# Nanobody side chains at the surface of Rpo6

The target is DNA-directed RNA polymerase subunit Rpo6: MWPTDRLTRFEVARIVGARALQIALGAPVLVKLKKGEKFNPIELAKREFMEGIVPITVKRPLPTGEKVVIDIKKAIKNWIKEYGSL

The starting nanobody, numbered sequentially like the target: QVQLVESGGGLVQAGGSLRLSCTASGYSIEILGGAWYRQAPGKERELVAAIFDNGRTIYADSVKGRFTISRDNTKNTVSLQMDSLKPEDTAVYYCNAIVFFLPTGDLGLFWGQGTQVTVSS

Predicted complex (target, then binder):
Amino acid sequence: MWPTDRLTRFEVARIVGARALQIALGAPVLVKLKKGEKFNPIELAKREFMEGIVPITVKRPLPTGEKVVIDIKKAIKNWIKEYGSL
Amino acid sequence: QVQLVESGGGLVQAGGSLRLSCTASGYSIEILGGAWYRQAPGKERELVAAIFDNGRTIYADSVKGRFTISRDNTKNTVSLQMDSLKPEDTAVYYCNAIVFFLPTGDLGLFWGQGTQVTVSS
């Protein structure tokens, strides 16, 4: 029921959103901006997600109150395999 | 369309307090995180405080211990409690927030229009 190598659509949005805010606040961007590209924290965070370089640990709360650690690299890979993109 | 509406600004004497509120308008949305910035005339906009989805906060050194940022997703509001105000806190304060659209899973990053805070000596 709660596989640790997969993310829900809402979890992906929260990961991307949290990273986008970090970028907006001045955190180093982990991907290169294309020539002439406007600075857009959400788009940069999406690109980081698609490249599998999101530097965060994700913990999913279970109904029991316990939290499980998501294998983020494998979960991103599975997302891309199943949906192709964001 | 989402709009961030700031309120709570105004004129206050040094040592006083104000509470700024930033409310996201719209249906089926959630604020994932936000920040308050300020800009005094002739100066660059600077970060004042930020709050992340996980509840972590960041404050500028000049406001630590005096300002408190908070979030209330039952009201889709990010607030800044400003205590022990000084004349150098005078500025236009802007809210910036990451909004999650529940029906689509889409994200947006929005700015408010700004609210004036003036601290008189």
């Amino acid at each position: 029921m709660w596989p640790t190598d997969r993310l829900t659509r809402f979890e992906v949005a929260r990961i991307v959103g949290a990273r986008a805010l970090q970028i907006a606040l001045g955190a180093p961007v982990l991907v290169k901006l294309k020539k002439g590209e406007k600075f857009n924290p959400i788009e940069l965070a999406k690109r980081e997600f698609m490249e599998g370089i999101v530097p965060i640990t994700v913990k999913r709360p279970l109904p029991t109150g316990e939290k499980v650690v998501i294998d983020i690299k494998k979960a991103i890979k599975n997302w891309i395999k199943e949906y192709g993109s964001l | 369309q989402v709009q961030l509406v700031e309120s709570g600004g105004g004129l206050v004497q040094a040592g006083g307090s104000l509470r700024l509120s930033c409310t996201a308008s719209g249906y089926s949305i959630e604020i994932l995180g936000g920040a308050w910035y300020r800009q005094a005339p002739g100066k660059e906009r600077e970060l004042v405080a930020a709050i992340f989805d996980n509840g972590r906060t960041i404050y500028a050194d000049s406001v630590k211990g005096r300002f408190t940022i908070s979030r209330d997703n039952t009201k889709n509001t990010v607030s800044l409690q400003m205590d022990s105000l000084k004349p150098e806190d005078t500025a236009v304060y802007y809210c910036n927030a990451i909004v999650f659209f529940l029906p689509t899973g889409d994200l947006g990053l929005f700015w408010g229009q700004g609210t004036q805070v003036t601290v008189s000596s």

None of these binders has been made or tested, so all structures and outcomes are predictions.

## The contacts with target Arg14

The first trial puts leucine in place of the nanobody's Glu30, a CDR1 residue that forms a salt bridge with target Arg14. The ranking is essentially unchanged, so glutamate stays. Leucine only grazes the arginine, which suggests that this bridge adds little.

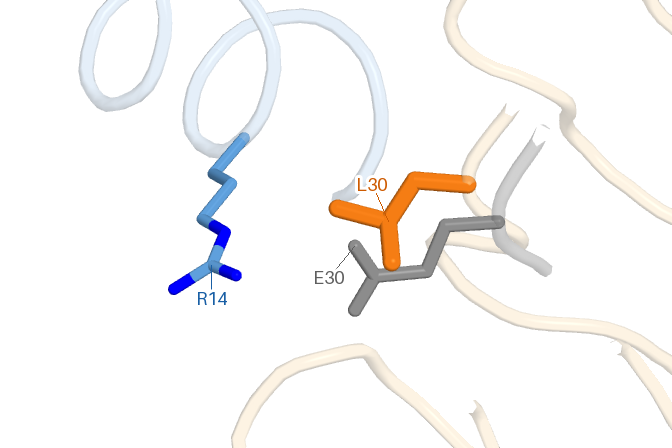
Leucine in place of Glu30 beside target Arg14, with the old side chain gray, the new one orange and target residues blue. Dashes in these pictures mark polar contacts in a single prediction; the text goes by what most predictions agree on, which may be fewer bonds.

Next comes glutamate in place of Asp53, a CDR2 residue that also pairs with target Arg14. This ranks about level and is not adopted. The longer side chain loses the bridge and rests against target Ala18, but keeps its negative charge, which may be enough near an arginine.

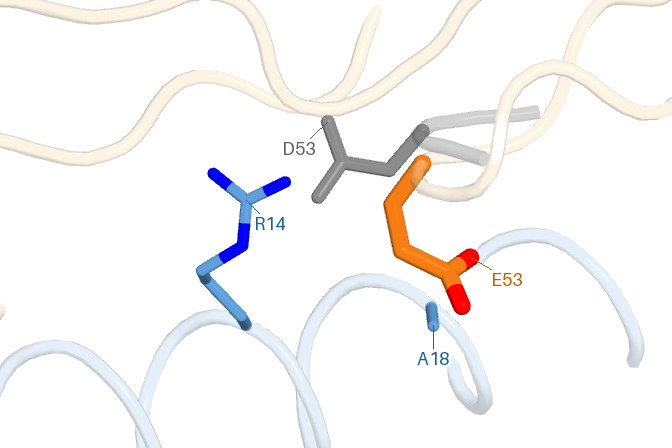
Glutamate in place of Asp53, with target Arg14 and Ala18.

## CDR2 and CDR3 along the target helix

Two CDR3 swaps come together: methionine in place of Leu107, which lies against target Ala13, Val16 and Gly17, and arginine in place of Gly108, which skims target Ile42. The pair ranks worse, with no reliable placement on the target. Losing leucine's branched shape or crowding the glycine site could each be responsible.

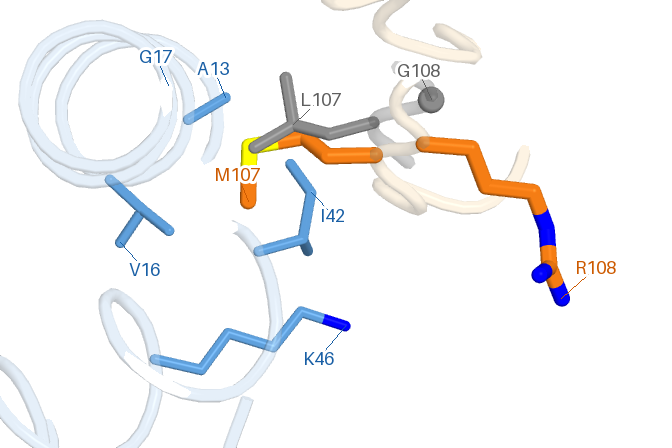
Methionine at 107 and arginine at 108, with target Ala13, Val16, Gly17, Ile42 and Lys46.

The next trial has leucine in place of Phe52 and arginine in place of Leu102. The CDR2 phenylalanine covers target Leu21, Gln22 and Leu25, while the CDR3 leucine brushes target Arg9 and Phe10. This ranks better and becomes the working design. Leu52 keeps only the contact with target Leu21, Arg102 just reaches target Phe10, and the nanobody's Leu32 gains target Gly17. A smaller residue at 52 may let the helix sit closer, though neither swap can be credited separately.

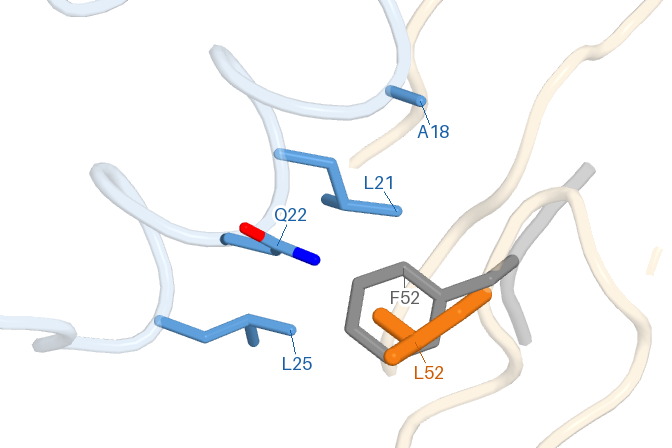
Leucine in place of Phe52, with target Ala18, Leu21, Gln22 and Leu25.

Now glutamate goes in place of Arg102, at the fringe of target Phe10, and aspartate in place of Leu109, which rests on target Pro41. The design ranks far worse, and its binding position becomes uncertain. A carboxylate is a poor partner for a nonpolar proline ring, but the charge reversal at 102 could also contribute.

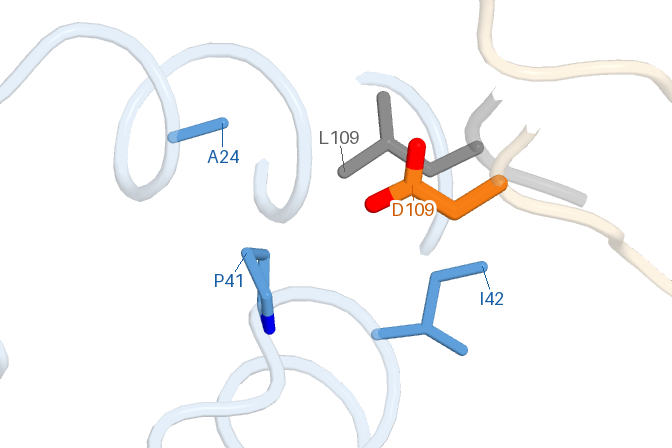
Aspartate in place of Leu109, with target Ala24, Pro41 and Ile42.

Another pair puts phenylalanine in place of Ile58, a CDR2 residue lightly touching target Leu25, and tyrosine in place of Ile98, a CDR3 residue seated against target Gly17, Leu21 and Ile42. It ranks much worse, leaving no trustworthy model of the complex. Position 98 is the likelier culprit, since a rigid ring may not fit where isoleucine nestles.

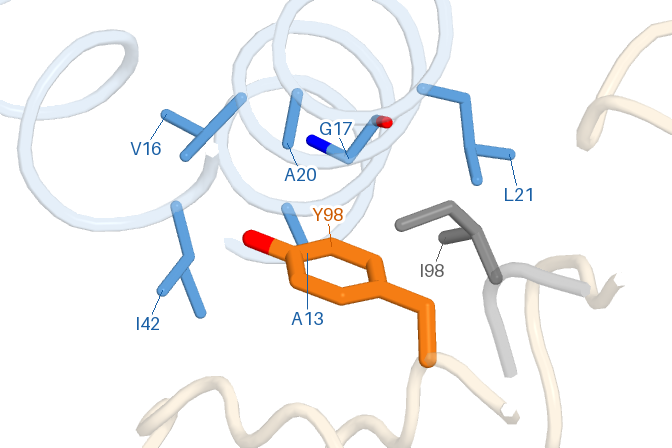
Tyrosine in place of Ile98, with target Ala13, Val16, Gly17, Ala20, Leu21 and Ile42.

## Positions 53 and 32, facing target Arg14

With asparagine in place of Asp53, the swap is at a residue that both leans on target Arg14 and forms a salt bridge with it. The result ranks worse. Asparagine contacts target Ala18 instead, as glutamate did. Glutamate was tolerated in the starting design, so the negative charge seems to matter more than the exact bridge.

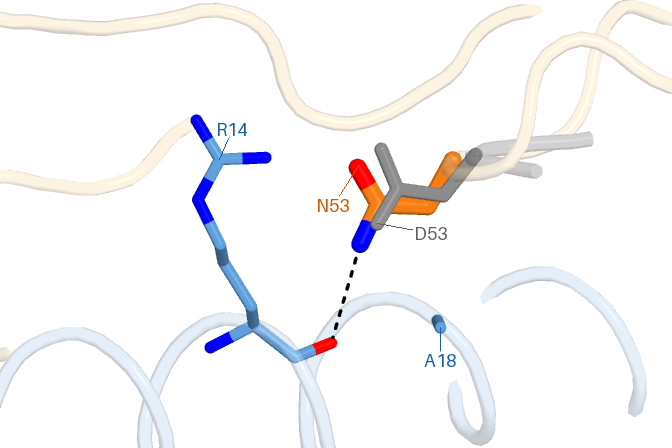
Asparagine in place of Asp53, with target Arg14 and Ala18.

In CDR1, phenylalanine goes in place of Leu32, which sits against target Arg14 and Gly17. The variant ranks far worse and has no dependable docking position. Glycine leaves the helix backbone exposed for a close approach, and a larger ring probably holds the two proteins apart.

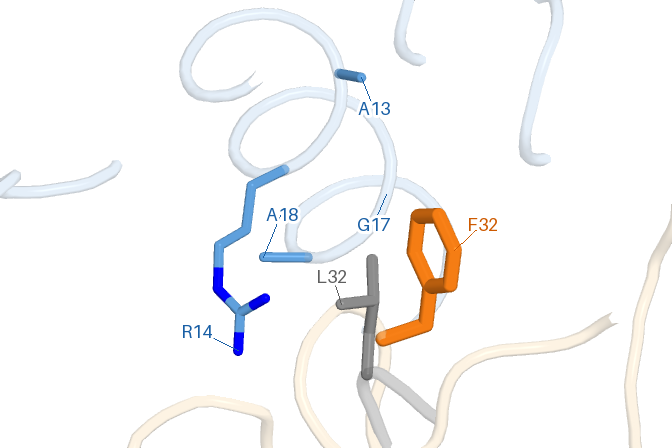
Phenylalanine in place of Leu32, laid onto the earlier design's pose, with target Ala13, Arg14, Gly17 and Ala18.

The following trial combines phenylalanine in place of Leu32 with leucine in place of Ile98, so both original residues border target Gly17. It too ranks far worse, without a credible binding mode. Phe32 alone already does that much, so all this shows about Leu98 is that it offers no rescue.

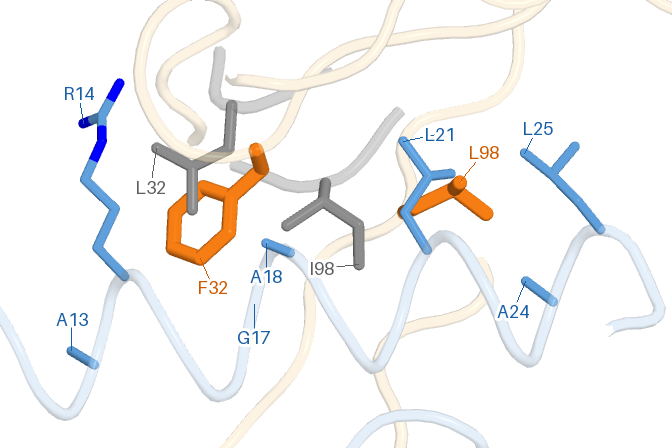
Leucine at 98 and phenylalanine at 32, laid onto the earlier design's pose, with target Ala13, Arg14, Gly17, Ala18, Leu21, Ala24 and Leu25.

## The CDR3 loop and neighbouring CDR1

Tyrosine in place of Gly108 adds a ring where the loop passes lightly by target Ile42. This ranks worse. The tyrosine still only skims that isoleucine, while the nanobody's Asp53 picks up target Ala18. The contacts do not explain the loss, but the loop may need glycine's backbone freedom.

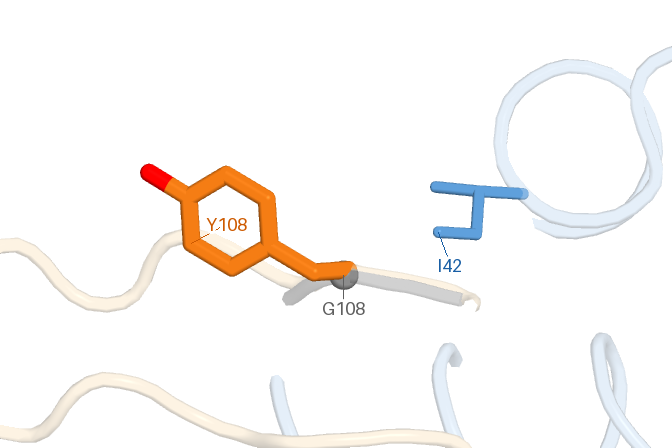
Tyrosine in place of Gly108, with target Ile42.

Lysine in place of Asp106 reverses the charge of a CDR3 residue with no stable target contact. The design ranks better and takes over as the working design. Lysine makes no lasting contact either. Asp53 gains target Ala18, but it also did so in the previous trial, so the contacts leave this improvement unexplained.

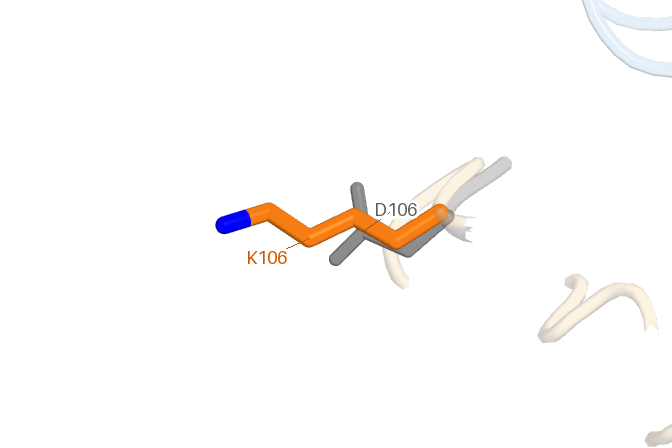
Lysine in place of Asp106, with no target residue close enough to draw.

Next door, tyrosine goes in place of Leu107, which covers target Ala13, Val16 and Gly17. The ranking is far worse, and the nanobody cannot be placed with confidence. These small nonpolar residues seem to offer a shallow seat that suits leucine more than a long aromatic side chain.

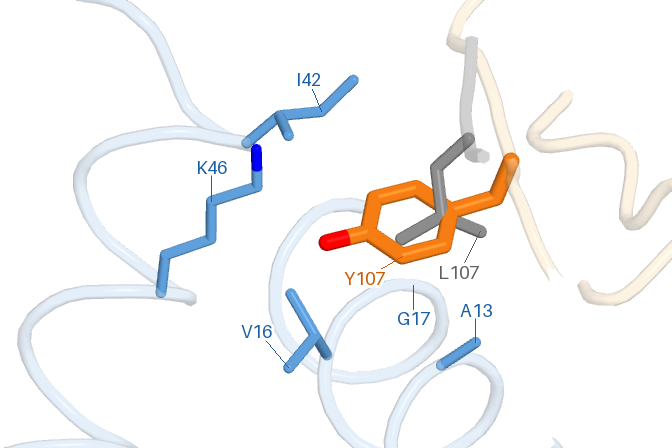
Tyrosine in place of Leu107, with target Ala13, Val16, Gly17, Ile42 and Lys46.

Back in CDR1, isoleucine in place of Glu30 changes a salt-bridge partner of target Arg14. It ranks about the same, and glutamate is retained. Ile30 meets target Phe10 and the nanobody's Leu107 reaches target Ile42, while Leu32 loses target Gly17. With both nonpolar replacements tolerated, position 30 looks permissive.

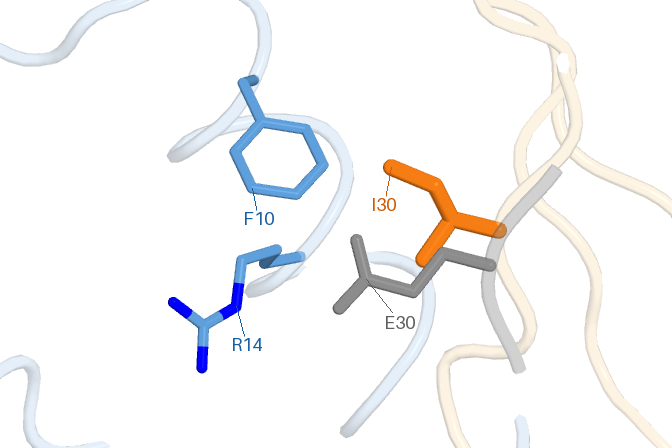
Isoleucine in place of Glu30, with target Phe10 and Arg14.

Glutamine in place of Leu107 brings an amide to the patch of target Ala13, Val16 and Gly17. This ranks far worse, with no convincing bound arrangement. The amide would probably give up water without finding good hydrogen-bond partners. Taken with tyrosine, it suggests that both shape and nonpolar character matter here.

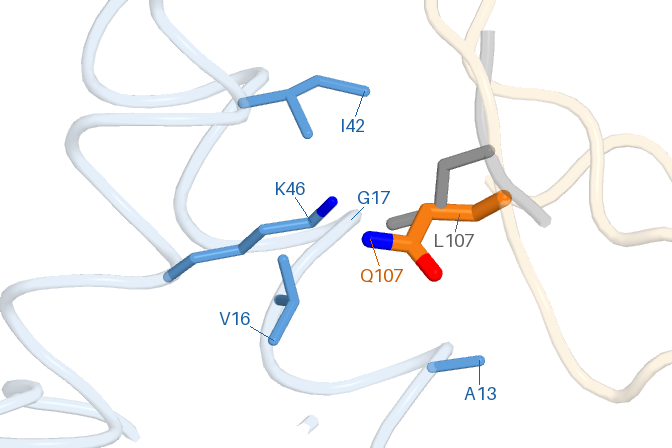
Glutamine in place of Leu107, with target Ala13, Val16, Gly17, Ile42 and Lys46.

## Around target Ala13 and Leu21

This trial pairs tryptophan in place of Gly34, a CDR1 residue just touching target Leu21, with valine in place of Phe100, a CDR3 residue lying on target Phe10 and Ala13. The combination ranks far worse. Trp34 still only grazes target Leu21, and Val100 keeps target Ala13.

Elsewhere, Tyr37 hydrogen-bonds to the backbone of target Ala24 and Leu107 reaches target Ile42. However, Leu32 loses target Gly17, Asp53 loses target Ala18, and Arg102 comes near the like charge of target Arg14. Such scattered changes suggest that the nanobody has shifted, perhaps to accommodate the tryptophan.

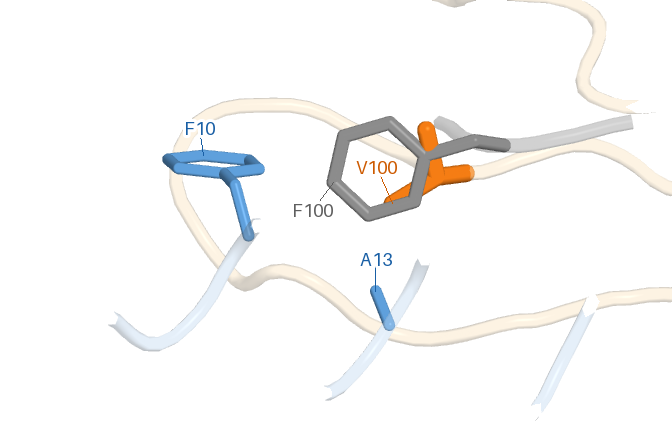
Valine in place of Phe100, with target Phe10 and Ala13.

Asparagine in place of Leu52 changes the CDR2 residue resting on target Leu21. It ranks much worse, and no reliable complex emerges. Phenylalanine and leucine both sit against that target leucine, so the site probably needs a nonpolar partner.

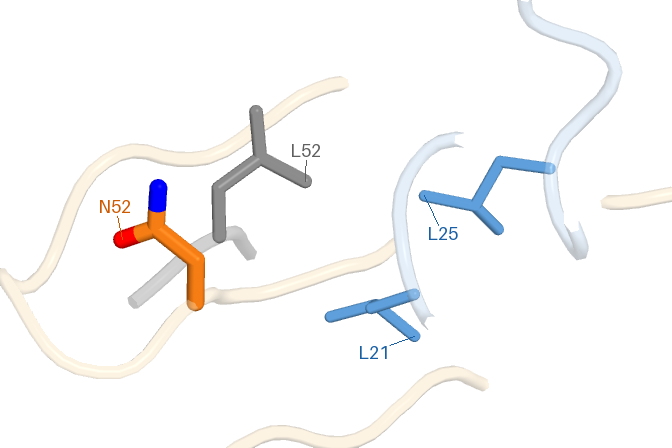
Asparagine in place of Leu52, with target Leu21 and Leu25.

Valine in place of Phe100 now appears alone, removing the ring that touches target Phe10 and Ala13. It ranks better and becomes the working design. Val100 only brushes target Ala13, while Leu107 gains target Ile42, so the smaller side chain may let CDR3 settle more comfortably. The comparison also pins the earlier pair's loss on adding Trp34.

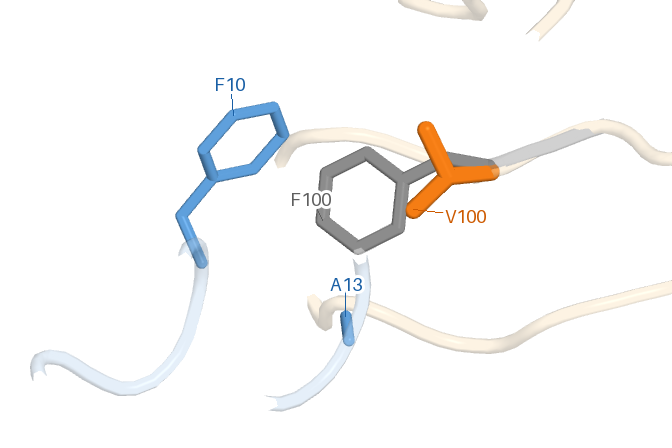
Valine alone in place of Phe100, with target Phe10 and Ala13.

Phenylalanine then goes in place of both Ile98, which contacts target Gly17, Leu21 and Ile42, and Gly108, which skirts target Ile42. The design ranks far worse, with its position on the target unresolved. Crowding is plausible at either site, as both have fared poorly with tyrosine, though position 98 is never changed alone.

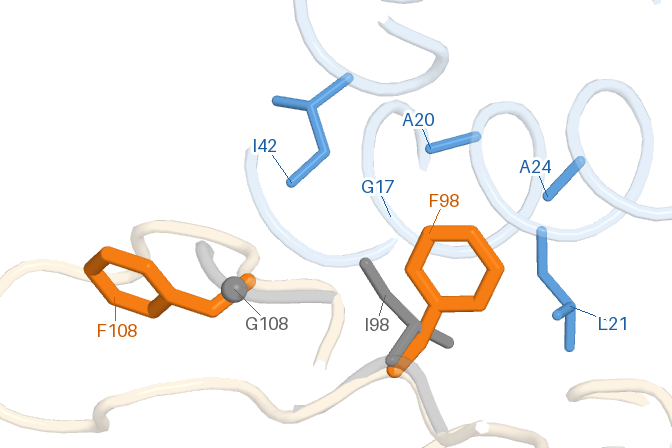
Phenylalanine at 98 and 108, laid onto the earlier design's pose, with target Gly17, Ala20, Leu21, Ala24 and Ile42.

## What Rpo6 wants from a binder

The best design carries Leu52, Val100, Arg102 and Lys106. It ranks far better than the start, and its predicted interface is moderately confident.

Its sequence is: QVQLVESGGGLVQAGGSLRLSCTASGYSIEILGGAWYRQAPGKERELVAAILDNGRTIYADSVKGRFTISRDNTKNTVSLQMDSLKPEDTAVYYCNAIVVFRPTGKLGLFWGQGTQVTVSS

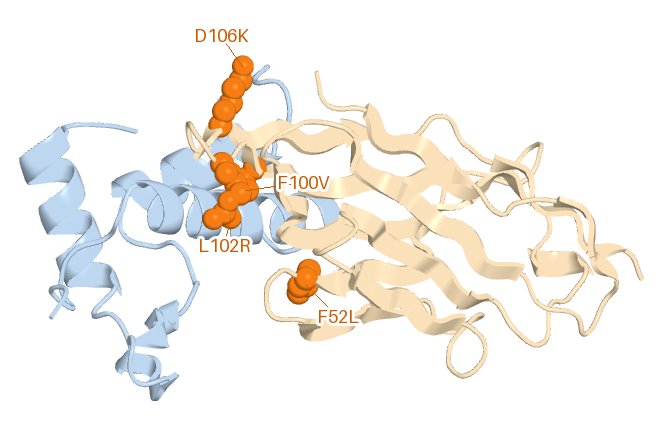
The final complex, with the target pale blue, the nanobody pale orange and side chains that differ from the start as orange spheres.

The predictions favor medium-sized aliphatic side chains on the target's helical face. The nanobody's Leu32, Ile98 and Leu107 surround target Gly17, and the latter two also reach target Ile42. Leu52 meets target Leu21, Leu47 and Ala50 cover target Leu25, and Leu109 rests on target Pro41. The clearest evidence is for leucine at 32 and 107 and a nonpolar residue at 52. Positions 98 and 109 are changed only in pairs, and 47 and 50 not at all.

Near target Arg14, the predictions favor a negative charge at 53, while position 30 tolerates nonpolar residues. They also prefer valine to phenylalanine at 100, lysine to aspartate at 106, and glycine to the large residues tried at 34 and 108. The main things to avoid are added rings around target Gly17 and polar groups against the nonpolar patch.